Biochemist: How does a binder hold a helical surface where exposed nonpolar side chains sit among hydroxyls and charges of both signs? Covering the former is useful, but burying the latter without partners is costly. The target is a helix-turn-helix transcriptional regulator from Amycolatopsis: MLRYIDEDRTGAARMNDEEARPFRALGDPVRWVVLRHLAAAPGEVGASELADVVTVGQPTLSYHLAVLREAGLIERRKEGRQHFHRIRPEAVAELAEFLEAGLLKGPTVDEQTTA

The starting binder is a nanobody, numbered sequentially along its chain: EVQLVESGGGLVQAGDSLRLSCTASGRTLSGLLVAWFRQAPGKEREFVSVIFVDDGVTDYADSVRGRFSISADSAKNTVYLQMNSLKPEDTAVYYCAVVSPSYGLPYTSVGAVLHWGQGTQVTVSS

The predicted pose of the binder on its target:
């Protein structure tokens, strides 16, 4: 898999820490429920509604929202002490594209990158 | 990897106040959920308090609610536990911890702990 060019056969053949972060963020059932709820919502969702959906303590919800936000999967708008969240569909699409290019289509670079 | 160092423990009298500090090295506490647990002699570790460092959202065990206050200073990479109106039953080793809770594994469970500090002894004499 590694190669002399930059240890990467395609743009998706290797994954650095920044590229891995969104995938790590998806790997939690609380965060998945949050994302599903945000994806289904017609607009922004307040923190109190999310707390009812996931039924975890408020500090736990705040932690998981921060993980999602730092991974670039959601964005937050503050209004006074209230926080509103929405999914970033373009970020999710980017992950799907990364998986497709790297795993489903496979390397298309010929022998020079197949070490 | 994060290393947590607690300080500020000691011997005090009932009714006194004491402030514990938990300073992290190797990683910023920003983005982390930080808790205090305590272990009295012959007992299991029990949850005391938790804070999400970034927004200051907190929770407390019922036994300490109203008496203890957790706070964070991100610039100093430190979490504090202010303990007021101390009682002999508060005598314990106090541990700072980074927790990662999820369904069925709440921050009140030792199972949610990713990293423990070494602990600091608090002794409250009557």
């Amino acid at each position: 898999m590694l190669r002399y060019i930059d240890e990467d056969r395609t743009g998706a053949a290797r994954m650095n820490d920044e590229e891995a972060r969104p995938f790590r963020a998806l790997g939690d059932p609380v965060r998945w429920v949050v994302l599903r709820h945000l994806a289904a919502a017609p607009g922004e969702v307040g923190a109190s509604e999310l707390a009812d959906v996931v039924t975890v303590g408020q500090p736990t919800l705040s932690y998981h929202l921060a993980v999602l936000r730092e991974a670039g999967l959601i964005e937050r708008r503050k209004e006074g002490r209230q926080h509103f969240h929405r999914i970033r569909p373009e970020a999710v699409a980017e992950l799907a594209e990364f998986l497709e290019a790297g795993l489903l289509k496979g390397p298309t670079v010929d022998e020079q990158t197949t070490a | 990897e994060v290393q947590l160092v607690e300080s500020g423990g000691g011997l005090v009298q009932a009714g006194d106040s004491l402030r514990l500090s938990c300073t992290a090295s190797g990683r910023t506490l920003s983005g982390l959920l930080v808790a205090w647990f305590r272990q009295a002699p012959g007992k299991e570790r029990e949850f005391v308090s938790v804070i999400f460092v970034d927004d200051g959202v907190t929770d407390y065990a019922d036994s300490v609610r109203g008496r203890f206050s957790i706070s964070a200073d991100s610039a100093k990479n430190t979490v504090y536990l202010q303990m007021n109106s101390l009682k002999p039953e508060d005598t314990a080793v106090y541990y700072c911890a980074v927790v990662s809770p999820s369904y069925g594994l709440p921050y009140t469970s030792v199972g949610a702990v990713l990293h423990w500090g070494q602990g600091t002894q608090v002794t409250v004499s009557s």

Structural biologist: Every structure and outcome here is computed, with nothing measured at the bench. Initially, the binder's L33, V50, V57 and Y107 surround target P59, while its F52 lies against target S62, Y63 and A66. Binder D55, P101 and S102 hydrogen-bond to target S62, H64 and D28, respectively, and binder Y103 rests on target P29, V30, V54 and V56. This design is our first reference.

Biochemist: With F52→A/S102→Y in the binder, would the complex be more or less stable?

Structural biologist: About equally stable, by prediction, so the reference stays. In CDR2, alanine gives up the ring's packing and only grazes target P59 and S62. In CDR3, tyrosine loses serine's hydrogen bond to target D28. Binder D54 gains contact with target A66 and a salt bridge to R69, which may compensate, though it also nears the like-charged E70.

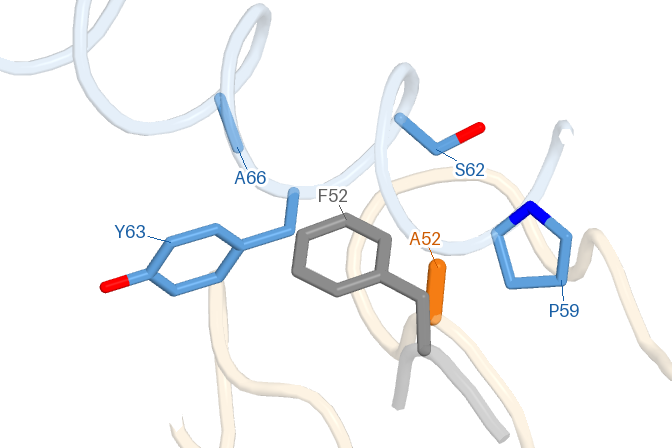
F52→A beside target P59, S62, Y63 and A66, with the old side chain gray, the new one orange and target residues blue. In every panel, a dashed line is a polar contact in that particular model; the discussion ignores those that don't recur across predictions.

Biochemist: Suppose V50→L is introduced. What happens to binding?

Structural biologist: It is predicted to weaken. This CDR2 valine rests against target P59, and with leucine no reliable binding arrangement emerges. Both are hydrophobic, so I suspect the longer side chain fits poorly beside the proline.

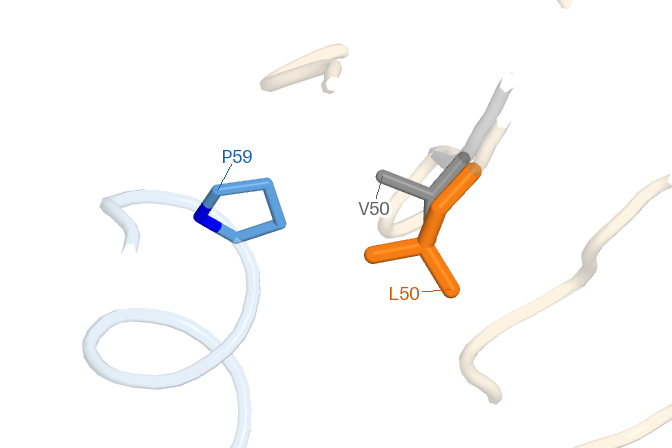
V50→L beside target P59.

Biochemist: Would F52→Q/S102→L tighten or loosen the grip?

Structural biologist: Loosen it greatly, in the prediction. Polar glutamine replaces the ring against target S62, Y63 and A66, and leucine cannot hydrogen-bond to target D28 as serine does. The binder's placement becomes uncertain, and either replacement could be responsible.

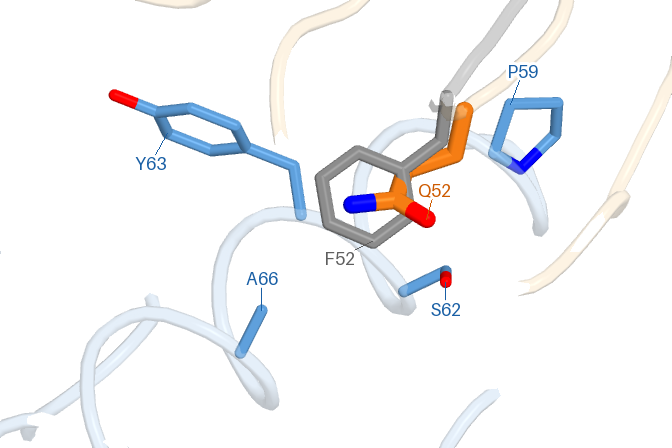
F52→Q with target P59, S62, Y63 and A66.

Biochemist: If G31→L/P101→S is made, does binding suffer?

Structural biologist: Yes, it is expected to suffer. Binder G31, in CDR1, only brushes target Y63. P101, in CDR3, packs against target T60 and Y63 and bonds through its backbone to H64. The variant has no dependable docking position. Losing proline's rigidity might matter, but so might the leucine.

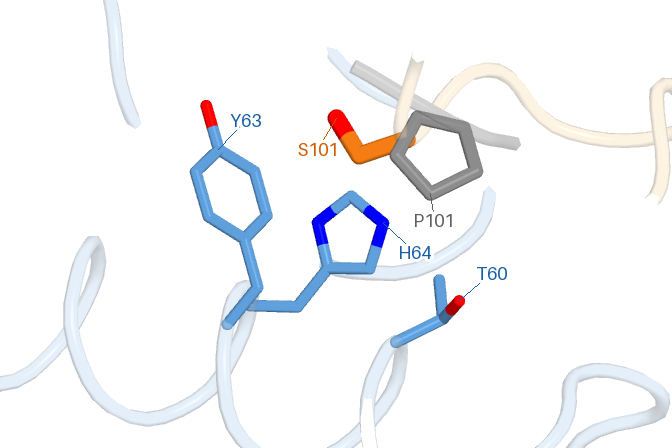
P101→S near target T60, Y63 and H64.

Biochemist: How would F52→Y/P101→Y change the interaction?

Structural biologist: It would weaken it sharply, as modelled, leaving the arrangement unresolved. Both original residues touch target Y63. Adding a hydroxyl to one and a large ring at the other may crowd that region.

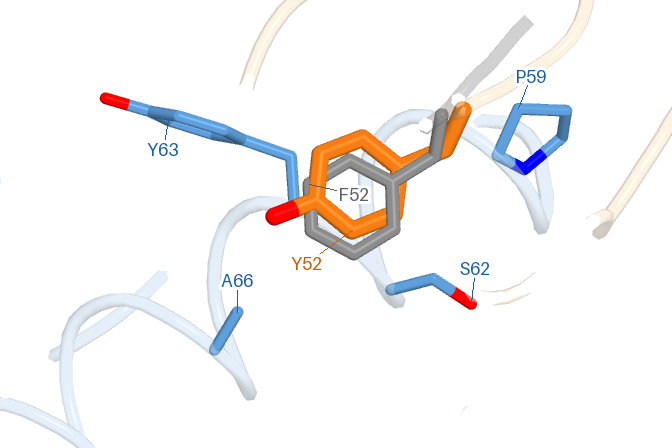
F52→Y alongside target P59, S62, Y63 and A66.

Biochemist: Would F52→Q/P101→N make the complex more or less stable?

Structural biologist: Far less stable, the computation suggests, with no trustworthy placement. Two nonpolar rings against target Y63 become amides, which are costly to bury without partners. That is plausible chemistry, but the replacements are not separated.

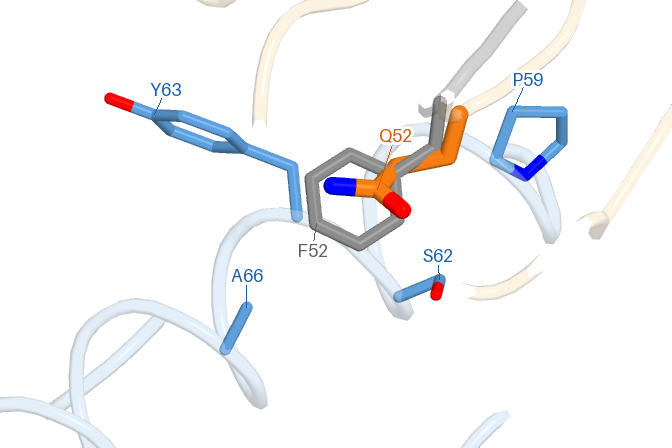
F52→Q facing target P59, S62, Y63 and A66.

Biochemist: Suppose we introduce G31→R/D55→T. What happens?

Structural biologist: Binding is predicted to weaken. Arginine adds bulk and charge where glycine skims target Y63, and threonine replaces the CDR2 carboxylate that hydrogen-bonds to target S62. Losing that bond could contribute, but the modelled complex is too uncertain to show it.

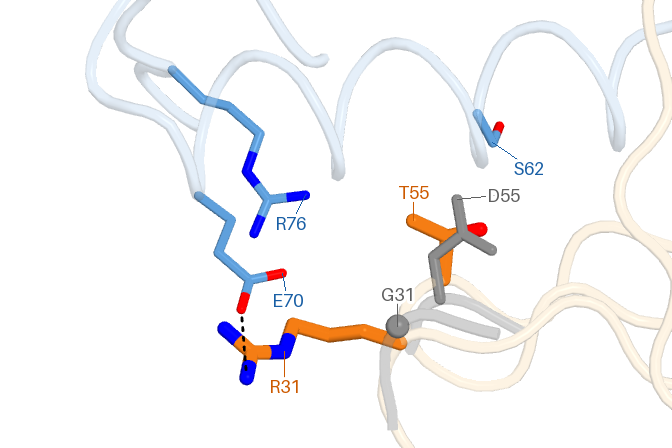
G31→R/D55→T with target S62, E70 and R76.

Biochemist: Would S100→D tighten or loosen the hold?

Structural biologist: Tighten it, by prediction, and this variant becomes the reference. Serine and aspartate alike make only glancing contact with target Y63. Elsewhere, binder Y103 gains a hydrogen bond to the backbone of target G27, while binder D54 sits unfavorably near target E70. The benefit may be indirect, through the shape of CDR3.

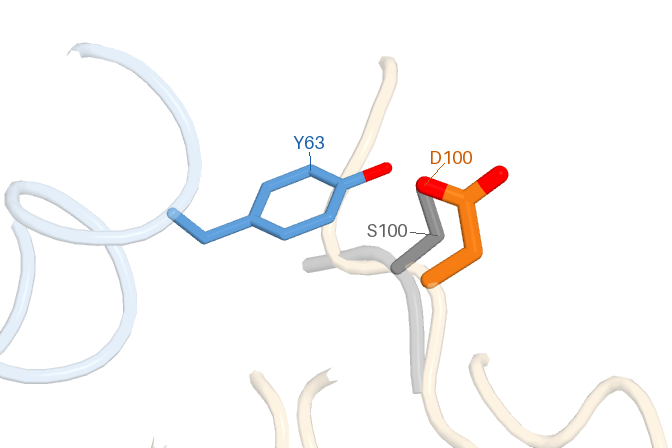
S100→D near target Y63.

Biochemist: Would binding suffer with S102→K?

Structural biologist: No, it is expected to hold steady, and the reference is unchanged. Serine now only grazes target D28, R31 and H64. Lysine merely brushes D28, forming no salt bridge. Binder V57 and Y107 gain packing on target S62 and G57, respectively, but binder Y103 loses backbone hydrogen bonds with target G27 and D28, perhaps an even trade.

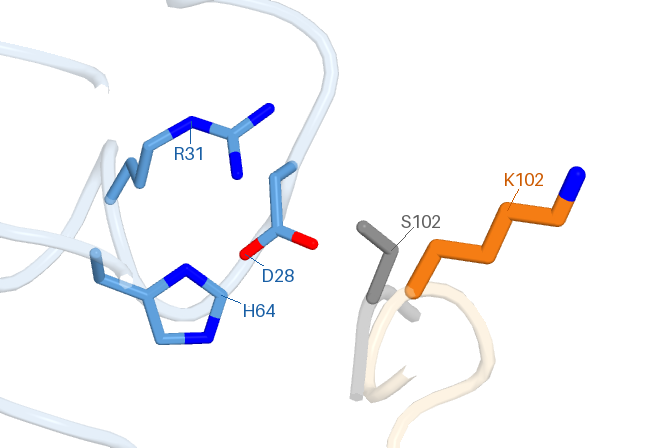
S102→K with target D28, R31 and H64.

Biochemist: How would S102→Y/L105→T change the interaction?

Structural biologist: The prediction is that it strengthens it, so both carry forward. Where serine hardly engages, tyrosine packs against target D28, Y63 and H64 and hydrogen-bonds to R31 and Y63. Position 105, also in CDR3, makes no lasting contact either way. Nearby packing rearranges, with binder L33 moving from target Y63 to T60 and F52 reaching target P59.

Tyrosine seems suited to this mixed patch, offering both a ring and a hydroxyl. Yet it makes none of these bonds in the earlier variant with F52→A, so context matters, and T105 may contribute.

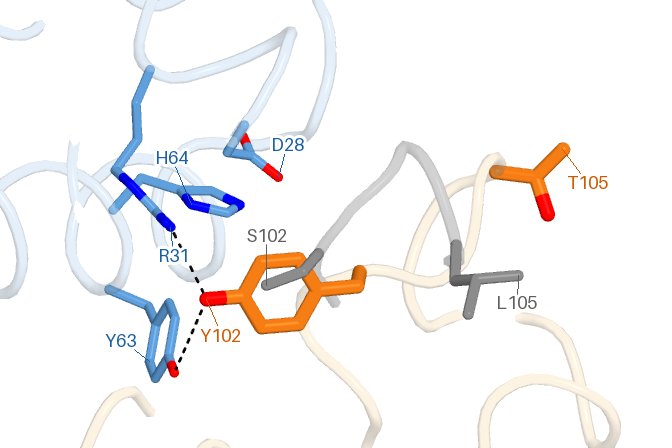
S102→Y/L105→T with target D28, R31, Y63 and H64.

Biochemist: With A112→D, is the complex more or less stable?

Structural biologist: Much less stable, as computed. Neither residue at this CDR3 position steadily touches the target, but binder Y102 loses its packing on target D28 and its hydrogen bonds to R31 and Y63. I infer that the new charge disturbs the loop presenting the tyrosine.

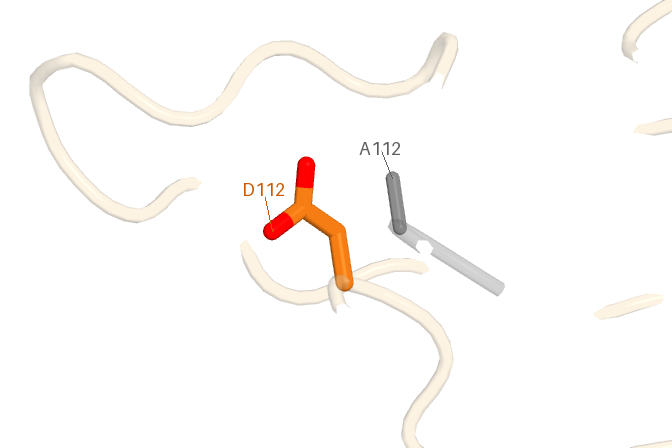
A112→D, with no target residue close enough to be drawn.

Biochemist: Suppose T58→S/Y102→F goes in. What happens to binding?

Structural biologist: It is predicted to weaken greatly. Position 58, in CDR2, just skims target P59 before and after. Phenylalanine lacks the hydroxyl for bonding to target R31 and Y63, and keeps no steady contact at all. The binder shifts, and its L33, F52 and V57 each lose a contact. The missing hydroxyl is my main suspect, though it is not isolated.

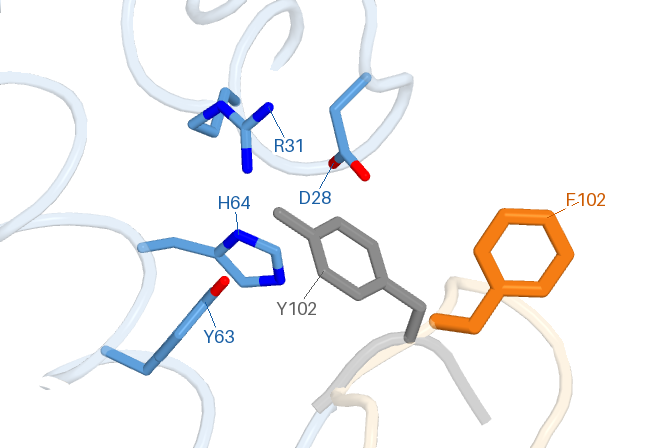
Y102→F with target D28, R31, Y63 and H64.

Biochemist: Would T58→A/P106→S tighten or loosen the grip?

Structural biologist: Tighten it, as modelled, giving a new reference. Alanine grazes target P59 as threonine does, and CDR3 position 106 stays out of steady contact. Binder V57 even loses its packing on target S62, and P101 its backbone bond to target H64. The contacts do not explain this gain.

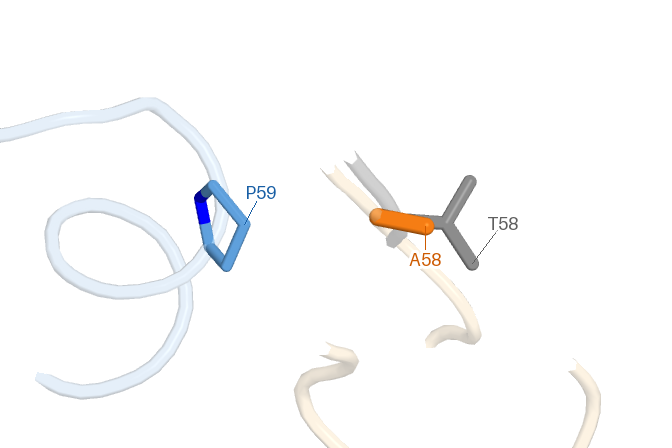
T58→A beside target P59.

Biochemist: If V57→I/Y102→N is made, does binding suffer?

Structural biologist: Yes, severely, according to the prediction. In CDR2, isoleucine keeps valine's contacts with target Q58 and P59 and adds S62. Asparagine, however, only brushes target D28, giving up tyrosine's packing and both hydrogen bonds. That looks the likelier cause, as a short amide probably cannot span the patch.

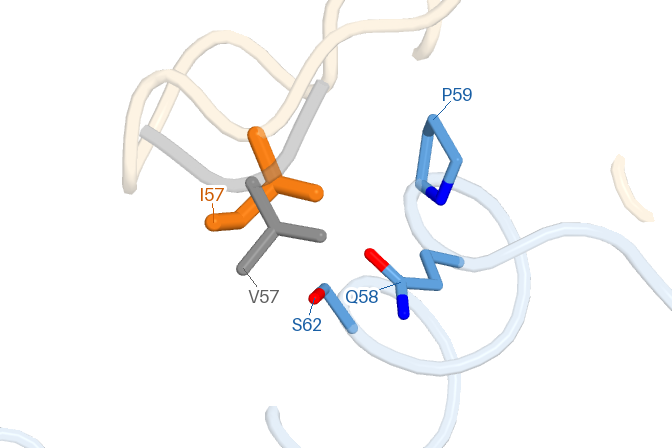
V57→I with target Q58, P59 and S62.

Biochemist: How would G31→Y/D54→E change the interaction?

Structural biologist: It would strengthen it, by prediction, and both enter the reference. Unlike glycine, which hardly reaches target Y63, tyrosine packs on target A66 and E70 and hydrogen-bonds to E70. Bulk alone therefore seems not to explain the earlier losses involving binder position 31. In CDR2, aspartate sits near the like-charged target E70, whereas the longer glutamate forms salt bridges with target R69 and R76. Either replacement, or both, could supply the gain.

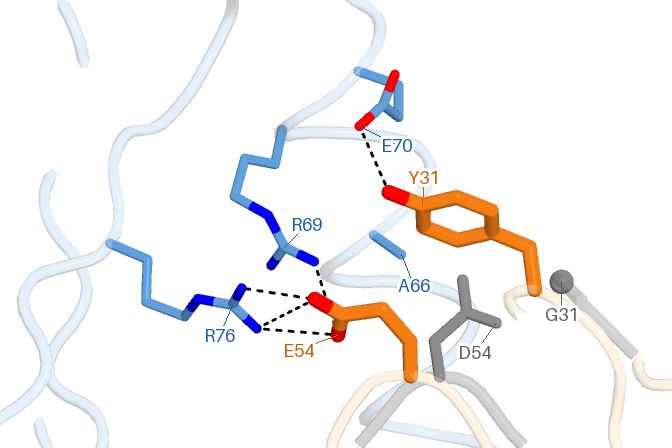
G31→Y/D54→E with target A66, R69, E70 and R76.

Biochemist: Would L33→I/F52→M leave the complex more or less stable?

Structural biologist: Far less stable, in the computation, so the reference stands. In CDR1, isoleucine keeps target T60 but trades P59 for Y63. Methionine retains target P59, S62 and Y63 but loses A66, and binder V57 regains target S62. With so much contact preserved, I suspect that shape matters beyond hydrophobicity, though I cannot say at which position.

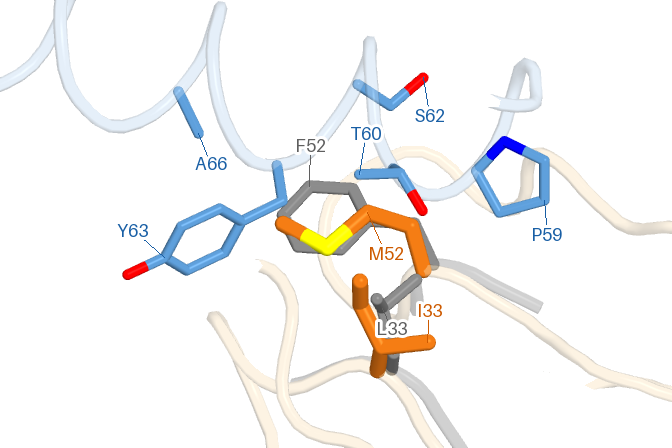
L33→I/F52→M with target P59, T60, S62, Y63 and A66.

Biochemist: Which design comes out best overall?

Structural biologist: The one carrying G31→Y/D54→E/T58→A/S100→D/S102→Y/L105→T/P106→S. It is predicted to bind far better than the start, with a confidently modelled interface: EVQLVESGGGLVQAGDSLRLSCTASGRTLSYLLVAWFRQAPGKEREFVSVIFVEDGVADYADSVRGRFSISADSAKNTVYLQMNSLKPEDTAVYYCAVVDPYYGTSYTSVGAVLHWGQGTQVTVSS

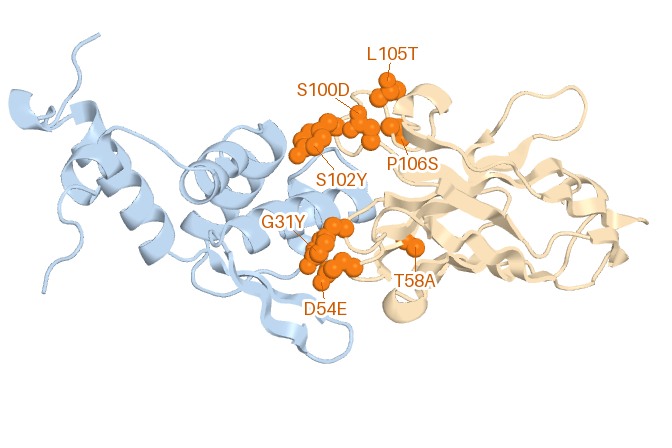
The final complex, with the target pale blue, the binder pale orange and side chains that differ from the start as orange spheres.

Biochemist: What does this target want from a binder?

Structural biologist: The predictions favor closely fitted, largely nonpolar packing around target P59 and Y63. Binder L33, V50, F52, V57, D59 and Y107 surround the proline, and F52 and P101 meet the tyrosine. Around that center they favor polar partners with enough reach: binder Y102 for target R31 and Y63, Y31 for target E70, E54 for target R69 and R76, and D55 for target S62. They also favor binder D100, although it makes little contact.

They argue against leucine at binder position 50 and aspartate at 112. Less certainly, because the replacements come in pairs, they discourage changing P101 or exchanging Y102 for a ring without a hydroxyl or for a short amide. F52 is best kept too, although one variant with alanine there holds level.